# Sequence variation in a minibinder against a RimJ/RimL acetyltransferase

The target was a protein N-acetyltransferase of the RimJ/RimL family from Rhodobacterales, with the sequence: MTIPLTSAPVLETERLILRGPLRSDLPELTHFMTSSPRMEAQGEAISKEQAWFAFLTGVGHWQWHGFGFFTLVERGQSRPIGRVGLLKHSNWPKVELAWHLFEGAEGSGYATEAGQAVRRWAYQEHGFNQLVSYIDHKNHRSQAVAKRLGAKSDGTRADHEPDAEVWTHLPEPI

The starting design was a minibinder of 76 residues: MKKSMEQIAIILLKKMPDEKLQAVVAAEMYFFMQYGKGKDPLDFKDEMAKELDEEQRKIFLKTFDEAYEEFLKSLK

The site lay mainly along a helical stretch of the target, from E49 to H65. Helix 1 of the binder faced target E49, Q50, W52 and F53. Helix 2 ran from target F53 and L56 toward W64, and at its far end binder Y35 reached the target loops carrying H89, S90 and H160.

All structures and binding effects described here were predicted, and none was measured. Each step applied one or two mutations to the incumbent, the best design up to that point.

## The two helices around target E49 and L56

Step 1, E to T at position 6 with A to I at position 23, was a predicted regression from the incumbent. Binder E6 had hydrogen-bonded to target Q50, and binder A23 had rested against target V59. The variant could not be placed reliably on the target, leaving its contacts unknown. Threonine may have been too short to reach the glutamine, or isoleucine too bulky for the alanine's space.

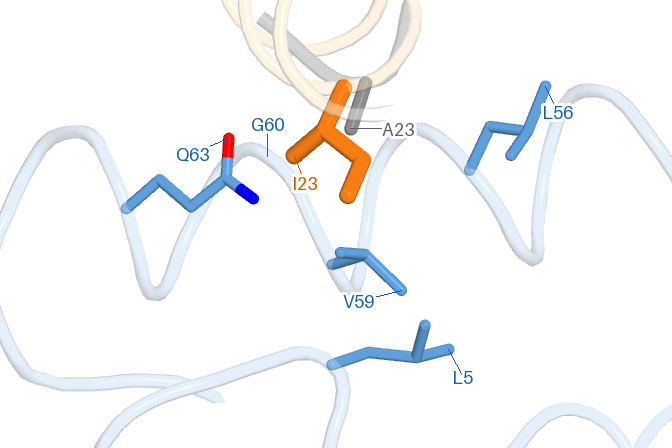
A to I at position 23, laid onto the earlier design's pose near target L56, V59, G60 and Q63, with the old side chain gray, the new one orange and the target residues blue. Dashes in these pictures mark polar contacts in a single prediction; the text counts only contacts that most of the models share.

In step 2, I to A at position 10 rendered the modelled binder far less sticky toward the target. Binder I10 had leaned on target E49, and without it no trustworthy pose emerged. Even a charged residue such as glutamate offers a hydrocarbon stem for packing, and alanine was probably too small to cover it.

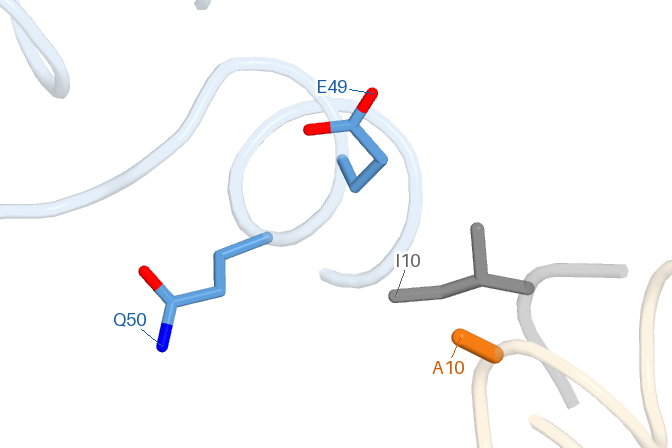
I to A at position 10, with target E49 and Q50.

For step 3, Q to D at position 22 with E to A at position 28, the model expected binding to fall sharply. Binder Q22 had lain against target L56 and binder E28 against target W64, whereas the variant's placement was uncertain. Both mutations shortened a side chain that met a hydrophobic residue, and aspartate also brought a charge toward the leucine. Either could have caused the loss.

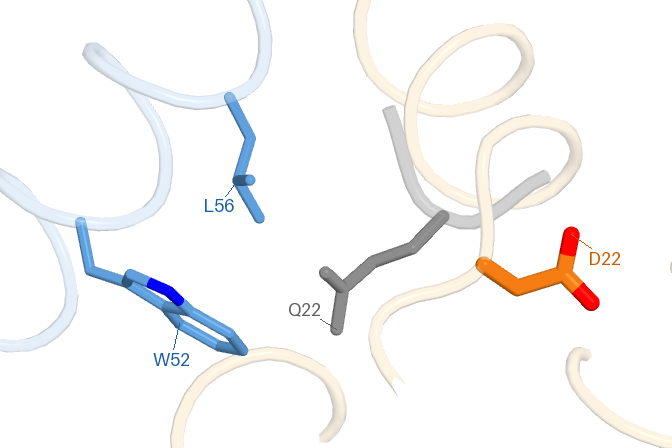
Q to D at position 22, laid onto the earlier design's pose, with target W52 and L56.

Step 4, Q to N at position 22 with A to Y at position 26, was a large predicted regression. Binder A26 had sat against target F53 and L56, and the variant had no dependable binding geometry. A tyrosine ring plausibly did not fit where a methyl group had, although the shorter asparagine may also have given up the contact with target L56.

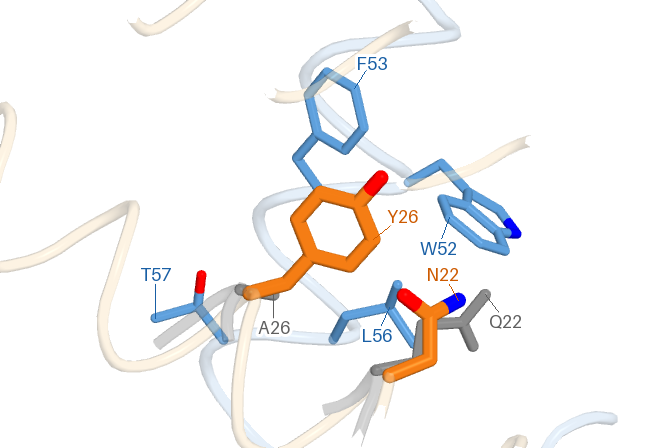
A to Y at position 26 and Q to N at position 22, with target W52, F53, L56 and T57.

## Helix 2 from target L56 to the neighbouring loops

In step 5, A to S at position 27 made the binder far stickier toward the target in the prediction. Serine kept the alanine's packing against target T57 and G60 and added a hydrogen bond to the backbone of target H61. Elsewhere, binder E6 gained contact with target F53. Because glycine has no side chain, a partner helix can approach it closely, and serine was apparently small enough for that space while offering a hydroxyl to the nearby backbone. This variant became the incumbent.

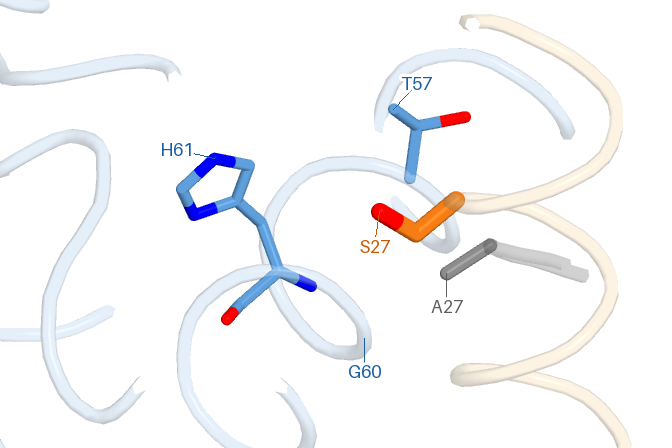
A to S at position 27, with target T57, G60 and H61.

For step 6, Q to F at position 22 with F to E at position 31, binding was expected to drop steeply. Binder F31 had nestled against target H61, L87 and H89, and binder Q22 against target L56. No reliable complex was obtained for the variant. A carboxylate would be a poor substitute for an aromatic ring on that partly hydrophobic patch, but crowding by the new phenylalanine could not be excluded.

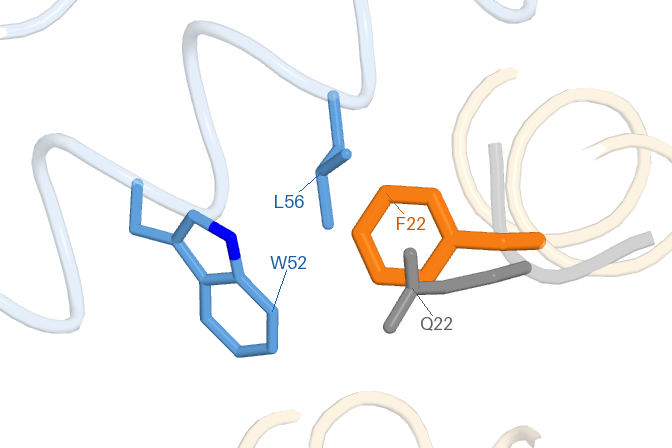
Q to F at position 22, laid onto the earlier design's pose, with target W52 and L56.

Step 7, S to A at position 27 with Y to K at position 35, was computed to be a large regression. Binder A27 touched only target G60, losing target T57 and the hydrogen bond to target H61. Binder Y35 had spread across target S90, N91, W92 and H160, whereas lysine found no lasting partner. Other contacts shifted too, including the loss of a backbone hydrogen bond from binder A26 to target T57. Since undoing step 5 could itself explain a large decline, the separate cost of the lysine remained unknown.

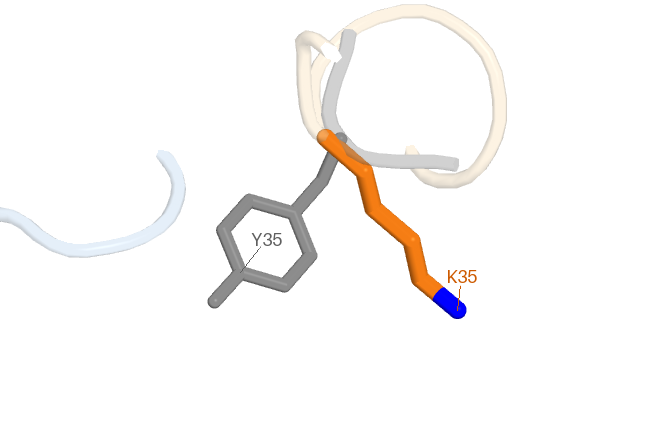
Y to K at position 35, with the old binder laid onto the new pose and no target residue close enough to be drawn.

In step 8, K to F at position 20 rendered the modelled binder stickier. The lysine had only grazed target Q63, while phenylalanine packed against it. A flat, rigid ring probably gave the glutamine a better surface than a flexible charged chain had. Although binder E28 lost a hydrogen bond to target W64, the variant became the incumbent, carrying both F20 and S27.

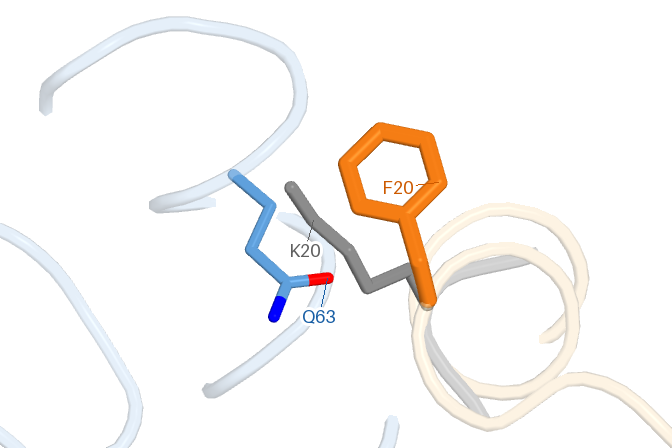
K to F at position 20, with target Q63.

## Helix 1 against target E49, W52 and F53

For step 9, I to Y at position 10 with K to N at position 14, the model expected a large fall in binding. Tyrosine met target E49 and F53, as isoleucine had. Asparagine preserved the contact with target W52 but lost the lysine's salt bridge to target E49. The missing charge pair was one plausible cause and the tyrosine's bulk another, and neither mutation was tried alone.

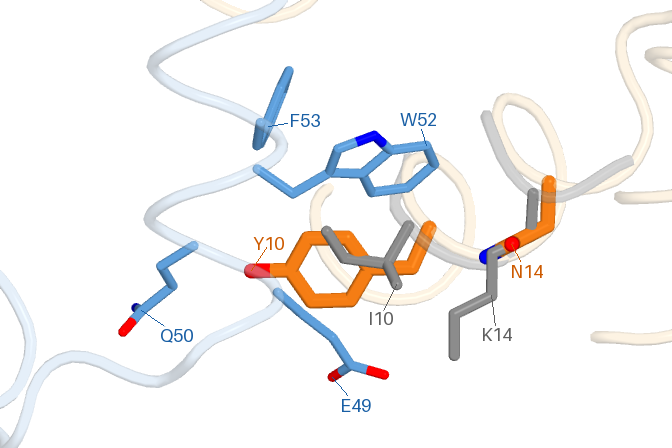
I to Y at position 10 and K to N at position 14, with target E49, Q50, W52 and F53.

Step 10, I to L at position 10, gave essentially no predicted change from the incumbent and was not retained. Leucine covered target E49 and F53 just as isoleucine did. Together with step 2, this suggested that the position needed hydrophobic volume but was indifferent to where the side chain branched.

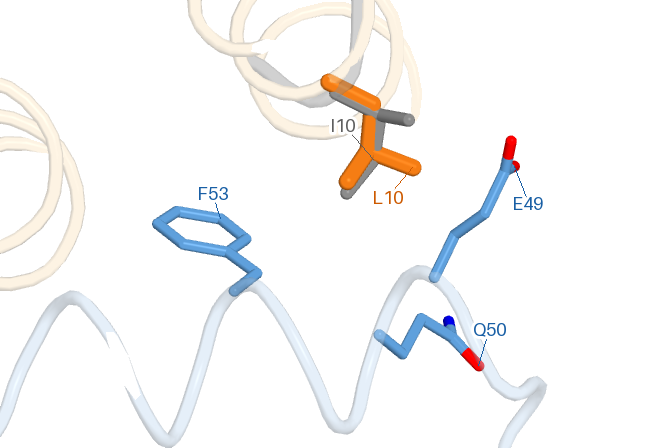
I to L at position 10, with target E49, Q50 and F53.

## The binder's loops and amino-terminal helix

In step 11, G to A at position 36 left the modelled binder about as sticky as before. Neither residue at this loop position engaged the target consistently. The adjacent binder Y35 picked up a contact with target S90 to no evident benefit, and the glycine stayed.

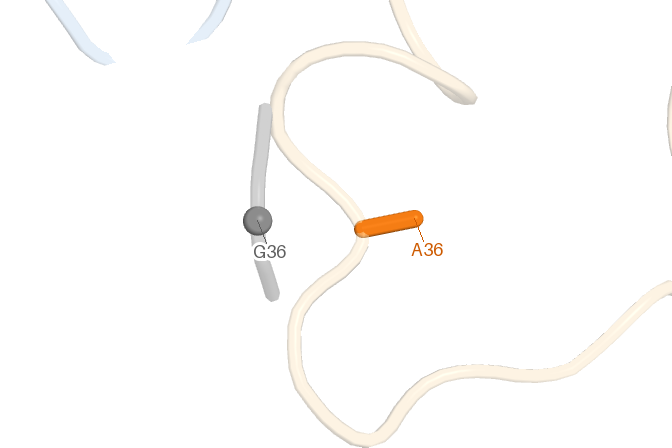
G to A at position 36, with the old binder laid onto the new pose and no target residue near enough to be drawn.

For step 12, L to R at position 52, predicted binding fell steeply. Binder L52, in a loop, had merely brushed target W64, yet the variant could not be positioned with confidence. So slight a contact did not explain the loss. The leucine may have supported the binder's own fold in a way that a charged arginine could not.

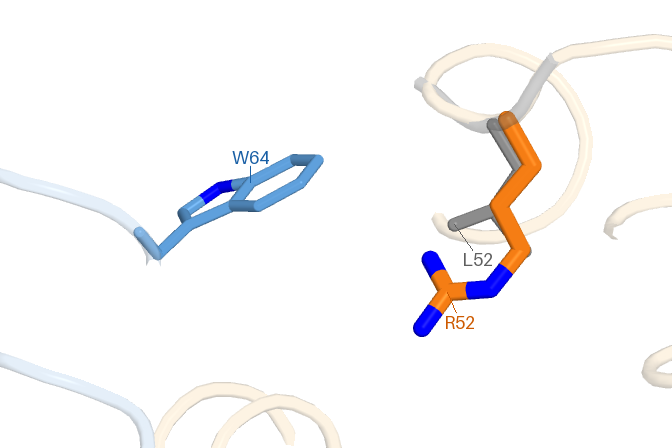
L to R at position 52, laid onto the earlier design's pose, with target W64.

Step 13, S to E at position 4 with I to L at position 10, was a predicted improvement on the incumbent, and both mutations were carried forward. Binder L10 again met target E49 and F53, while position 4 had no persistent target contact before or after. Because leucine alone had been neutral in step 10, the gain pointed to the glutamate, by itself or in combination. The contacts did not reveal why: binder Y35 gained packing against target S90, but it had also done so in step 11.

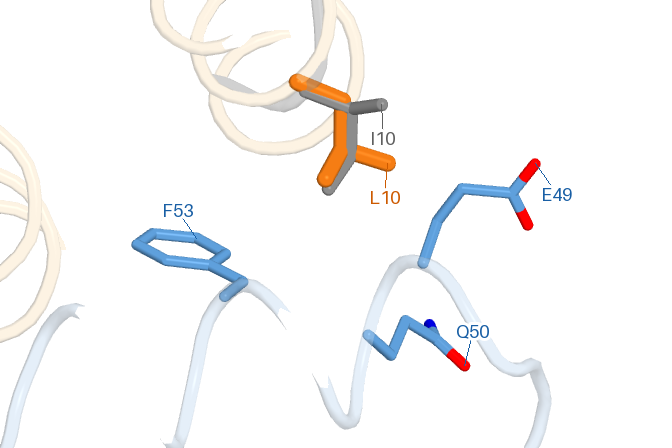
I to L at position 10, shown beside target E49, Q50 and F53.

## Helix 2 and its adjoining loop

In step 14, A to G at position 26 with M to S at position 33 made the binder far less sticky in the prediction. Binder A26 had fitted against target F53 and L56 and made a backbone hydrogen bond to target T57, while binder M33 had also touched target F53. The variant yielded no credible pose. Both mutations removed hydrophobic surface from around that ring, and glycine may also have loosened the helix, so neither could be singled out.

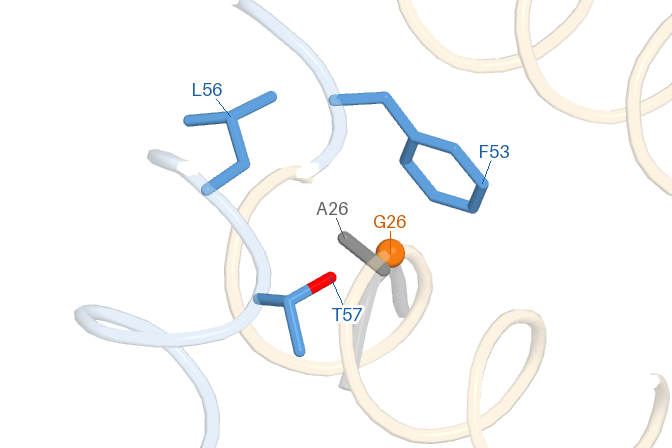
A to G at position 26, with target F53, L56 and T57.

For step 15, G to A at position 36 on the newer incumbent, the model expected binding to hold roughly level. The position again had no regular partner on the target, and a new contact between binder S27 and target H61 made no appreciable difference. The mutation was not kept.

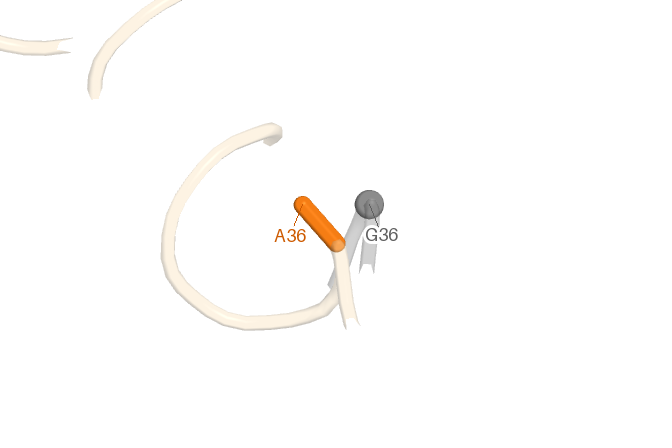
G to A at position 36, with no target residue close enough to be drawn.

Step 16, Q to A at position 22, was a large predicted regression. Alanine lost the glutamine's contact with target L56. Further along the helix, binder E28 lost its hydrogen bond to target H65, binder Y30 its packing against target F53, and binder Y35 its contact with target S90. The glutamine therefore seemed to help seat the whole of helix 2. Its replacement might also have contributed to the losses in steps 3, 4 and 6, although each included another mutation.

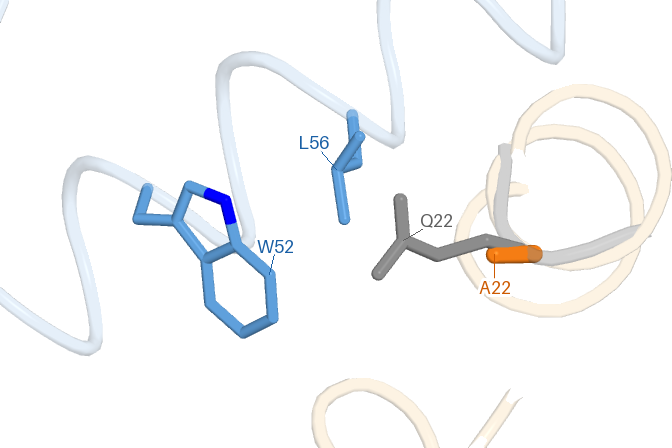
Q to A at position 22, with target W52 and L56.

## The interface as a whole

The best design overall came from step 13 and was predicted to bind far better than the start. It carried S to E at position 4, I to L at position 10, K to F at position 20 and A to S at position 27.

Its sequence was: MKKEMEQIALILLKKMPDEFLQAVVASEMYFFMQYGKGKDPLDFKDEMAKELDEEQRKIFLKTFDEAYEEFLKSLK

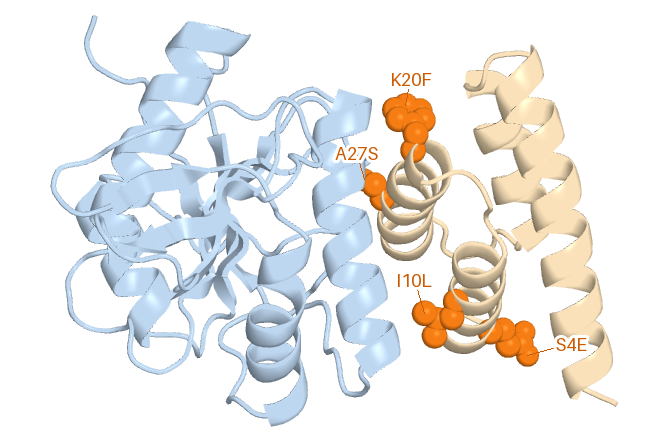
The whole final complex, with the target pale blue, the binder pale orange and the side chains that differ from the start as orange spheres.

The predictions favored a binder that surrounded target W52, F53 and L56 with two helices, using binder A9, L10, L13, Q22, A26, Y30 and M33. Single mutations gave the clearest preferences: leucine or isoleucine at binder position 10, glutamine at position 22 against target L56, phenylalanine over lysine at position 20 against target Q63, and serine over alanine at position 27 beside target T57 and G60. The serine's hydrogen bond to target H61 was not seen in the final complex, so it may have been only part of that residue's value. Glutamate at binder position 4 was favored alongside L10, for no visible reason.

Paired mutations argued more tentatively for keeping alanine at binder positions 23 and 26, aromatic rings at 31 and 35 toward the target surface around H89, and binder E6, K14, E28 and M33. Binder position 36 accepted glycine or alanine equally. The changes most clearly to be avoided, according to the predictions, were trimming binder position 10 or 22 to alanine and replacing the binder's loop leucine at position 52 with arginine.